The binder covered an exposed strand edge of a DUF1652 domain-containing protein from Pseudomonas, along with part of the adjoining sheet and a helix running beside it. This surface offered backbone groups for strand pairing and a mixture of aliphatic, polar and charged side chains. The binder was a 94-residue minibinder that laid its second strand along the edge and its second helix over the sheet.

Target sequence: MLSTLELRHLIESAFLPLSCECRIDPGGSLHAQIFEPVTGRVELLVTGIPASSLSGNLAITKLIGDIRHDLKATHERRGLQRIR

Starting design: MRVTVKSYEELYEASRRFALEELKKLGINLSEKIVERILREAVRTIEEMLKNSEIIEVKTYLGKDGGYWVILRLIISQEEDGSLVVEMELIVEN

Each mutant carried one edit to the binder and was compared with the working design, the best sequence up to that point. All structures were computer models, and the effects on binding were predicted by scoring them, not measured.

The predicted effect of I56D was positive. Ile56, in the loop before the binder's second strand, had rested against the target's Val42. Aspartate instead formed salt bridges with target Arg41 and Arg78, lay against Glu43 and made a backbone hydrogen bond to Val42. Binder Glu54 and Ile55 also engaged that valine, although binder Tyr61 lost contact with target Gly48. A carboxylate between arginines probably anchored the loop better than a hydrocarbon could, and the edit was carried forward.

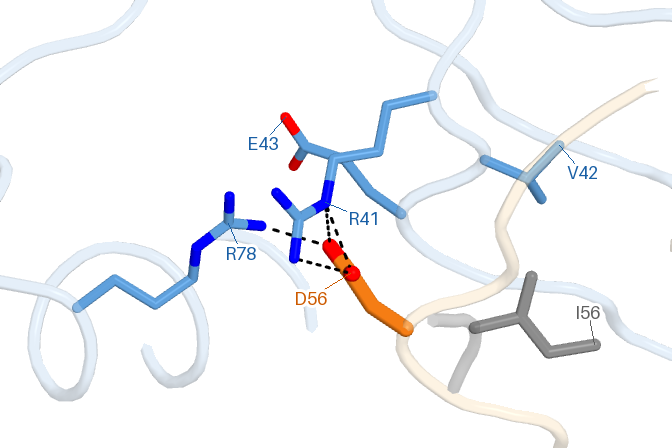
The I56D edit, with the old side chain in gray, the new one in orange, and target Arg41, Val42, Glu43 and Arg78 in blue. In every panel, a dashed line is a polar contact in that particular model; a bond that most other predictions lack is treated as absent in the text.

The W69Y mutant came out behind in the prediction and was set aside. On the binder's third strand, Trp69 had lain against target Pro50, whereas tyrosine found no lasting contact with the target. Proline rings stack well on broad aromatic faces, and the smaller phenol presumably could not span the gap that the indole had filled.

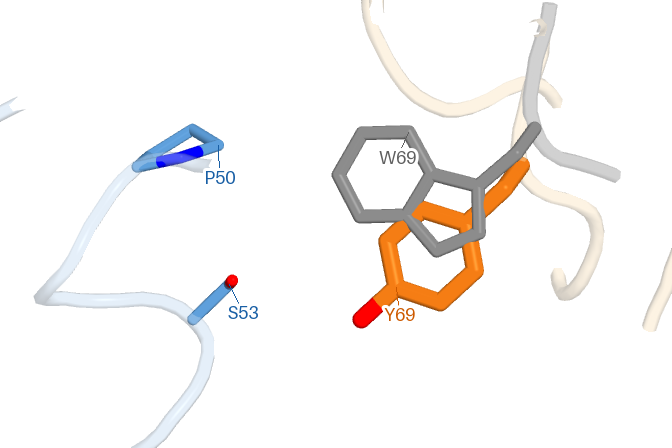
The W69Y edit beside target Pro50 and Ser53.

K59P, in the binder's second strand, was inferior by the score and was not kept. Lys59 had paired its backbone with target Leu45 and Thr47, touched Leu44 and formed a salt bridge with Asp70. With proline the binder sat in a different orientation, in which the residue kept the Leu45 hydrogen bond but lay against target Val42 and Glu43. Proline lacks both a charge and an amide hydrogen and fits poorly in a strand, so disrupted pairing was a likely cause.

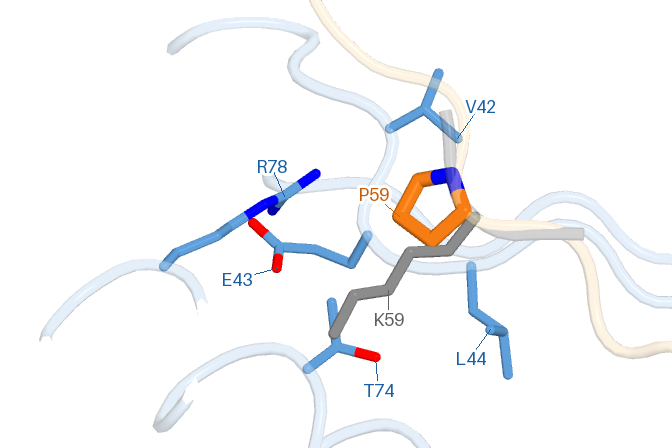
The K59P edit, with the old binder superposed on the new pose, near target Val42, Glu43 and Leu44.

A42G had an essentially neutral predicted effect, and alanine stayed. This position in the binder's second helix only grazed target Thr47 with either residue, so the methyl group apparently contributed little to the interface.

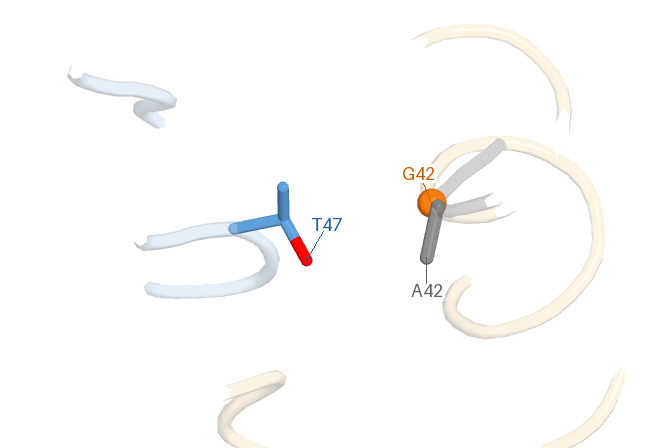
The A42G edit next to target Thr47.

The charge reversal E57R came out about level with the working design and was not adopted. Glu57, in the binder's second strand, had made a hydrogen bond to target Thr74 and a salt bridge with Arg77. Arginine gave these up, but preserved the packing against target Leu44 and the backbone bond to Leu45, and added backbone pairing with Glu43. The gain may have offset the losses, or the position may have mattered chiefly for its main chain.

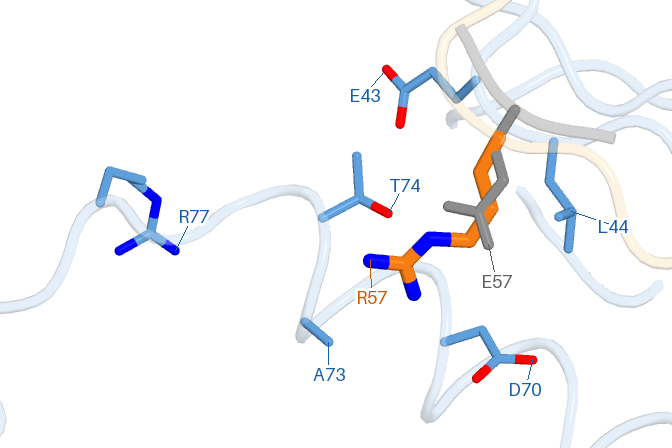
The E57R edit among target Glu43, Leu44, Thr74 and Arg77.

For M49Y, in the binder's second helix, the predicted effect was negative. Met49 had sat against target Gln33 and Leu45. Tyrosine did the same and added a hydrogen bond to target His31, while binder Thr45 and Asp56 gained packing with target His31 and Arg78, respectively. These contacts did not explain the decline, although a rigid aromatic ring may have been awkward to fit against the sheet. The edit was dropped.

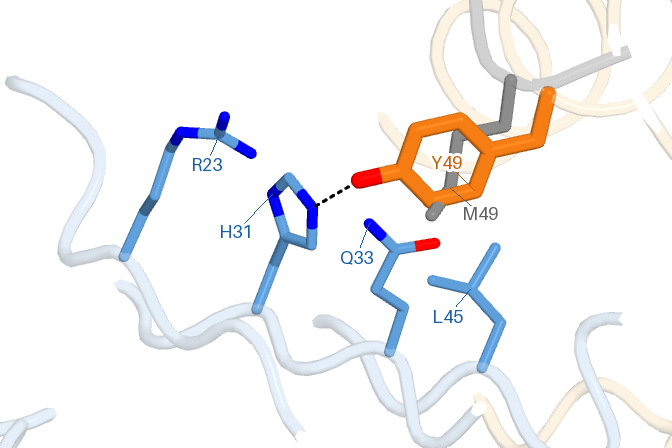
The M49Y edit with target Arg23, His31, Gln33 and Leu45.

The I38K mutant was superior by the score and became the working design. Ile38, earlier in the same helix, had scarcely reached target Gly48, whereas lysine lay against that glycine and hydrogen-bonded to its backbone. Glycine leaves its main chain accessible, which plausibly suited a long, flexible donor. Elsewhere, binder Thr45 lost a hydrogen bond to target His31, and binder Glu93 was no longer close to the like charge of target Asp70.

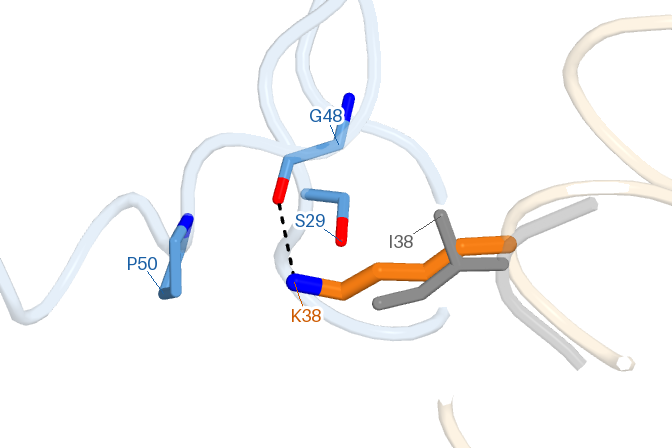
The I38K edit near target Ser29, Gly48 and Pro50.

M49I came out ahead in the prediction and was retained. In this comparison, methionine and isoleucine both touched target Gln33, Val42 and Leu45, and the new contact was a hydrogen bond from binder Ser53 to the backbone of target Gly40. The compact, branched side chain may have filled this largely nonpolar patch with less loss of flexibility, while letting the following loop settle against the target.

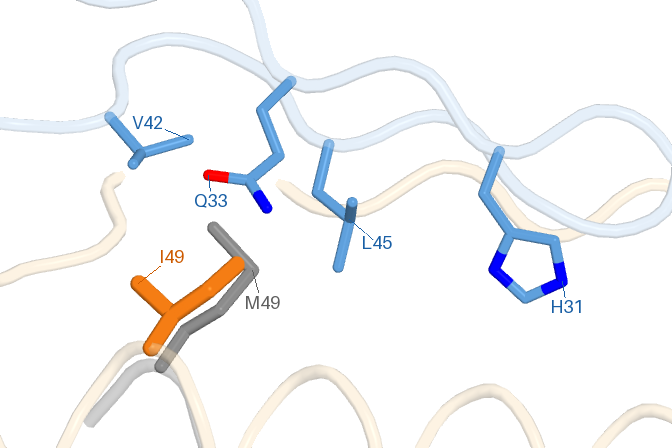
The M49I edit facing target His31, Gln33, Val42 and Leu45.

One helical turn away, T45I was comparable by the score, so threonine remained. Binder Thr45 had hydrogen-bonded to target Arg23 and rested on Leu45. Isoleucine kept the leucine contact and exchanged the hydrogen bond for packing against target His31, while binder Tyr61 lost touch with target Gly48. The polar and nonpolar arrangements seemed to be of similar worth.

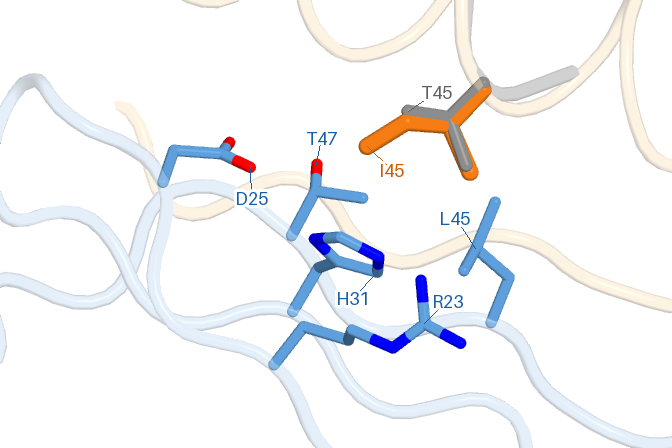
The T45I edit with target Arg23, His31 and Leu45.

On the binder's fourth strand, E93R had a positive predicted effect. Glu93 had been close to the negative charge of target Asp66, whereas arginine formed a salt bridge with target Asp70. A like-charge approach between binder Glu57 and that same Asp70 also disappeared. Replacing repulsion with attraction along this acidic stretch of the target helix was the likely benefit, and the edit entered the working design.

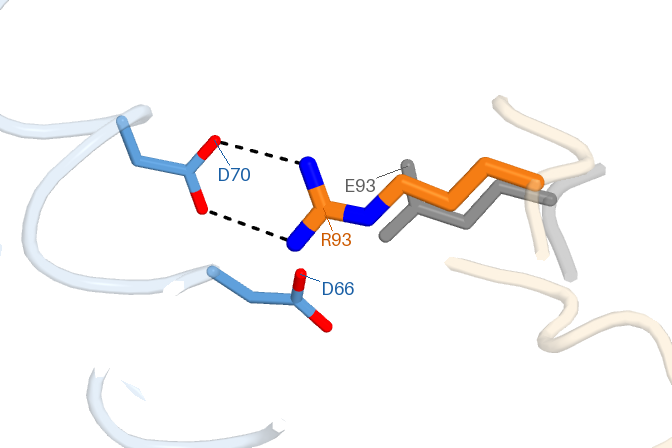
The E93R edit opposite target Asp66 and Asp70.

S53E left the prediction about where it had been and was not carried forward. In the binder's loop, the hydrogen bond from Ser53 to the backbone of target Gly40 gave way to simple packing by glutamate, and binder Asp56 gained packing against target Arg41. The serine bond therefore looked replaceable, which cautioned against crediting it for the advantage of M49I.

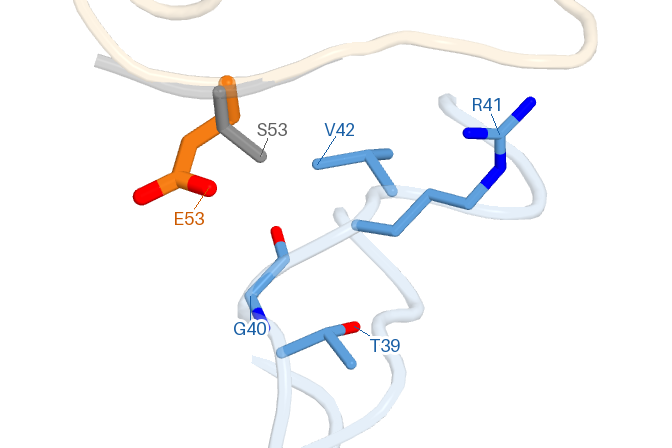
The S53E edit alongside target Thr39, Gly40, Arg41 and Val42.

The I55F mutant came out neither ahead nor behind, and isoleucine was kept. Ile55, in the same loop, had touched target Val42, and phenylalanine reached Leu45 as well. Binder Asp56 and Ile75 gained a salt bridge and packing, respectively, with target Arg77, but the aspartate lost its backbone bond to target Val42 and its contact with Glu43. The larger ring appeared to redistribute the loop's contacts without net benefit.

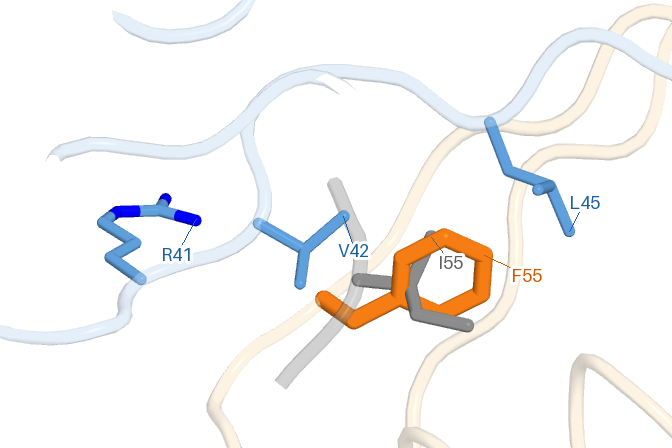
The I55F edit near target Arg41, Val42 and Leu45.

By the score, K59H was on a par with the working design, which kept its lysine. Histidine preserved the backbone pairing with target Leu45 and Thr47, added contact with Leu44, and met Asp70 through a hydrogen bond in place of the salt bridge. Set beside the proline mutant, this suggested that a full positive charge was dispensable here as long as the strand stayed paired and the aspartate had a polar partner.

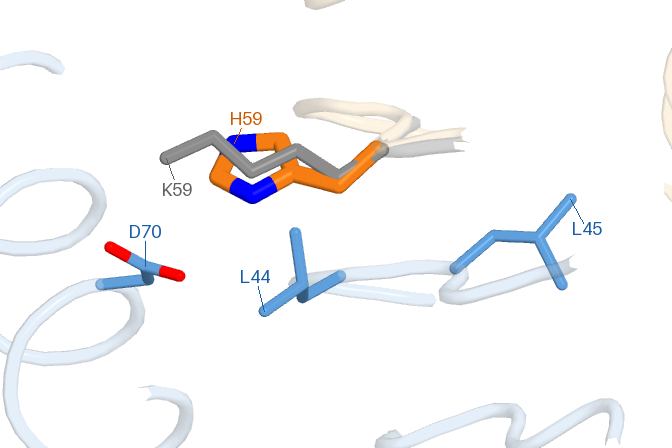
The K59H edit with target Leu44, Leu45 and Asp70.

The predicted effect of T60G, at the next strand position, was negligible. Binder Thr60 had hydrogen-bonded to target Thr47, which glycine hardly reached. Packing also shifted: binder Ile55 and Lys59 gained it with target Leu45 and Leu44, while binder Lys38 and Lys59 lost it with target Gly48 and Asp70. Either the threonine bond was worth little or the shifts compensated for it. The edit was not adopted.

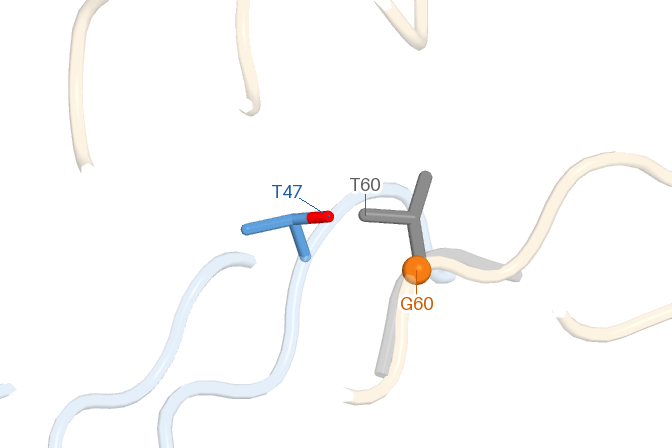
The T60G edit across from target Thr47.

With V58F, the design came out behind in the prediction, so valine stayed. Val58, in the binder's second strand, had rested on target Leu45. Phenylalanine touched target Thr47 too, binder Asp56 gained packing with target Arg41, and binder Thr60 bonded to the backbone of target Thr47. The added contacts gave no reason for the result; possibly the ring was too bulky beside the paired strands.

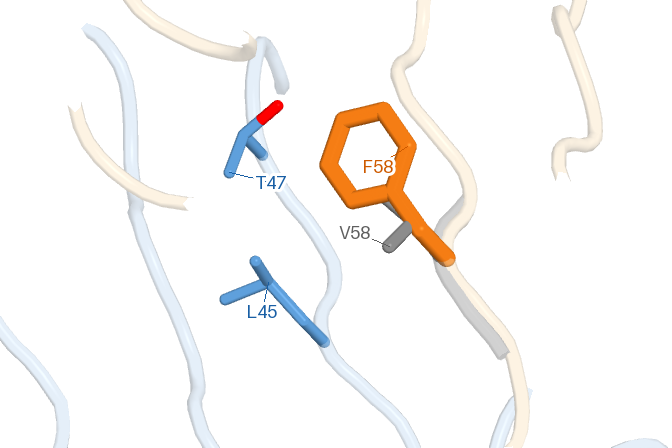
The V58F edit against target Leu45 and Thr47.

The I49F mutant was inferior by the score and was discarded. Binder Ile49 had contacted target Gln33, Val42 and Leu45, and phenylalanine lost the valine contact, although binder Ile55 gained one with target Leu45. Since tyrosine had also fared poorly at this helix position, the difficulty probably lay in the size and flatness of an aromatic ring, with or without a hydroxyl.

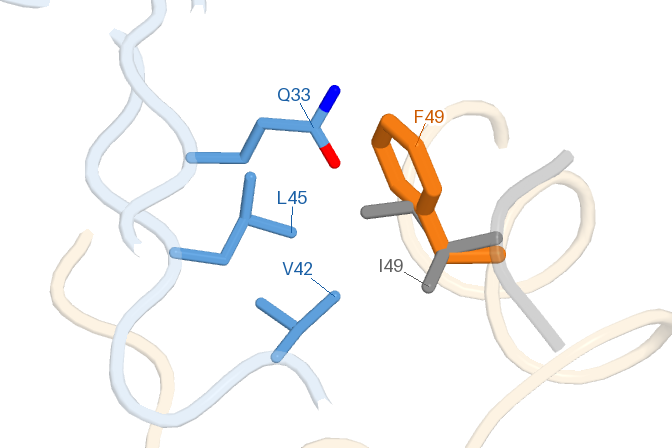
The I49F edit with target Gln33, Val42 and Leu45.

E54A made no appreciable difference to the prediction, and glutamate remained. Alanine gave up the salt bridge between this binder loop position and target Arg41, but still lay against the arginine and kept the backbone bond to target Val42. The bridge may have been redundant because binder Asp56 already paired with the same arginine.

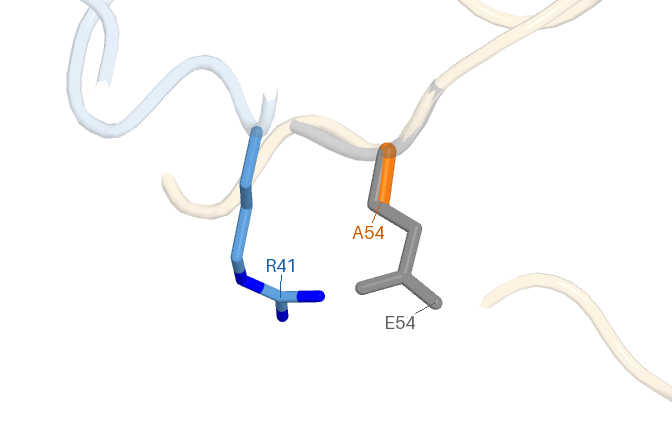
The E54A edit beside target Arg41.

E41K, in the binder's second helix, came out roughly even with the working design and was not retained. Glu41 had been near the like charge of target Asp25, whereas lysine formed a salt bridge with it, and binder Ile75 gained contact with target Arg77. The contacts did not account for the lack of benefit, though water may have screened this charge pair.

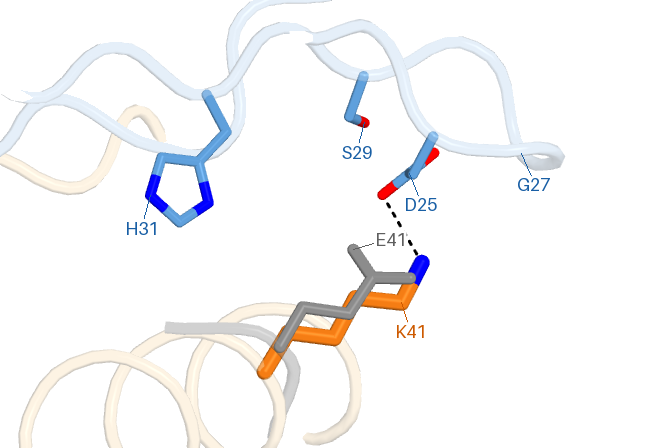
The E41K edit near target Asp25, Gly27, Ser29 and His31.

The best design overall combined I56D, I38K, M49I and E93R. It came out far ahead of the starting design in the prediction, and its interface was modelled with confidence.

Final design: MRVTVKSYEELYEASRRFALEELKKLGINLSEKIVERKLREAVRTIEEILKNSEIDEVKTYLGKDGGYWVILRLIISQEEDGSLVVEMELIVRN

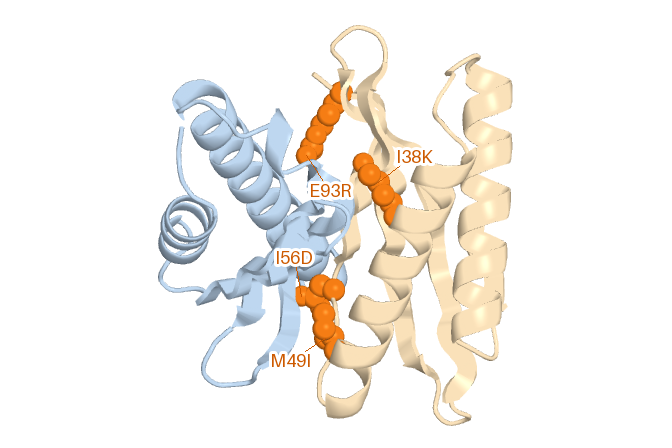
The whole final complex, with the target in pale blue, the binder in pale orange and the side chains that differ from the start as orange spheres.

Taken together, the predictions favored a binder whose positions 57, 59 and 61 paired through the backbone with target Leu45 and Thr47, with lysine or histidine at 59 facing target Asp70. Over the nonpolar patch at target Val42 and Leu45, they favored compact aliphatic side chains, namely isoleucine at binder position 49 and valine at 58, while target Pro50 was better served by tryptophan than tyrosine at binder position 69. Around this core, the preferred binder residues were aspartate at 56 for target Arg41 and Arg78, arginine at 93 for the region of target Asp66 and Asp70, and lysine at 38 for the backbone of target Gly48. Binder positions 41, 42, 45, 53, 54, 55, 57 and 60 tolerated the side chains tried, so an extra salt bridge or contact did not by itself promise stronger predicted binding. The choices that the predictions disfavored in the binder were proline within the paired strand, aromatic rings at 49 or 58, a smaller ring at 69 and an acidic residue at 93.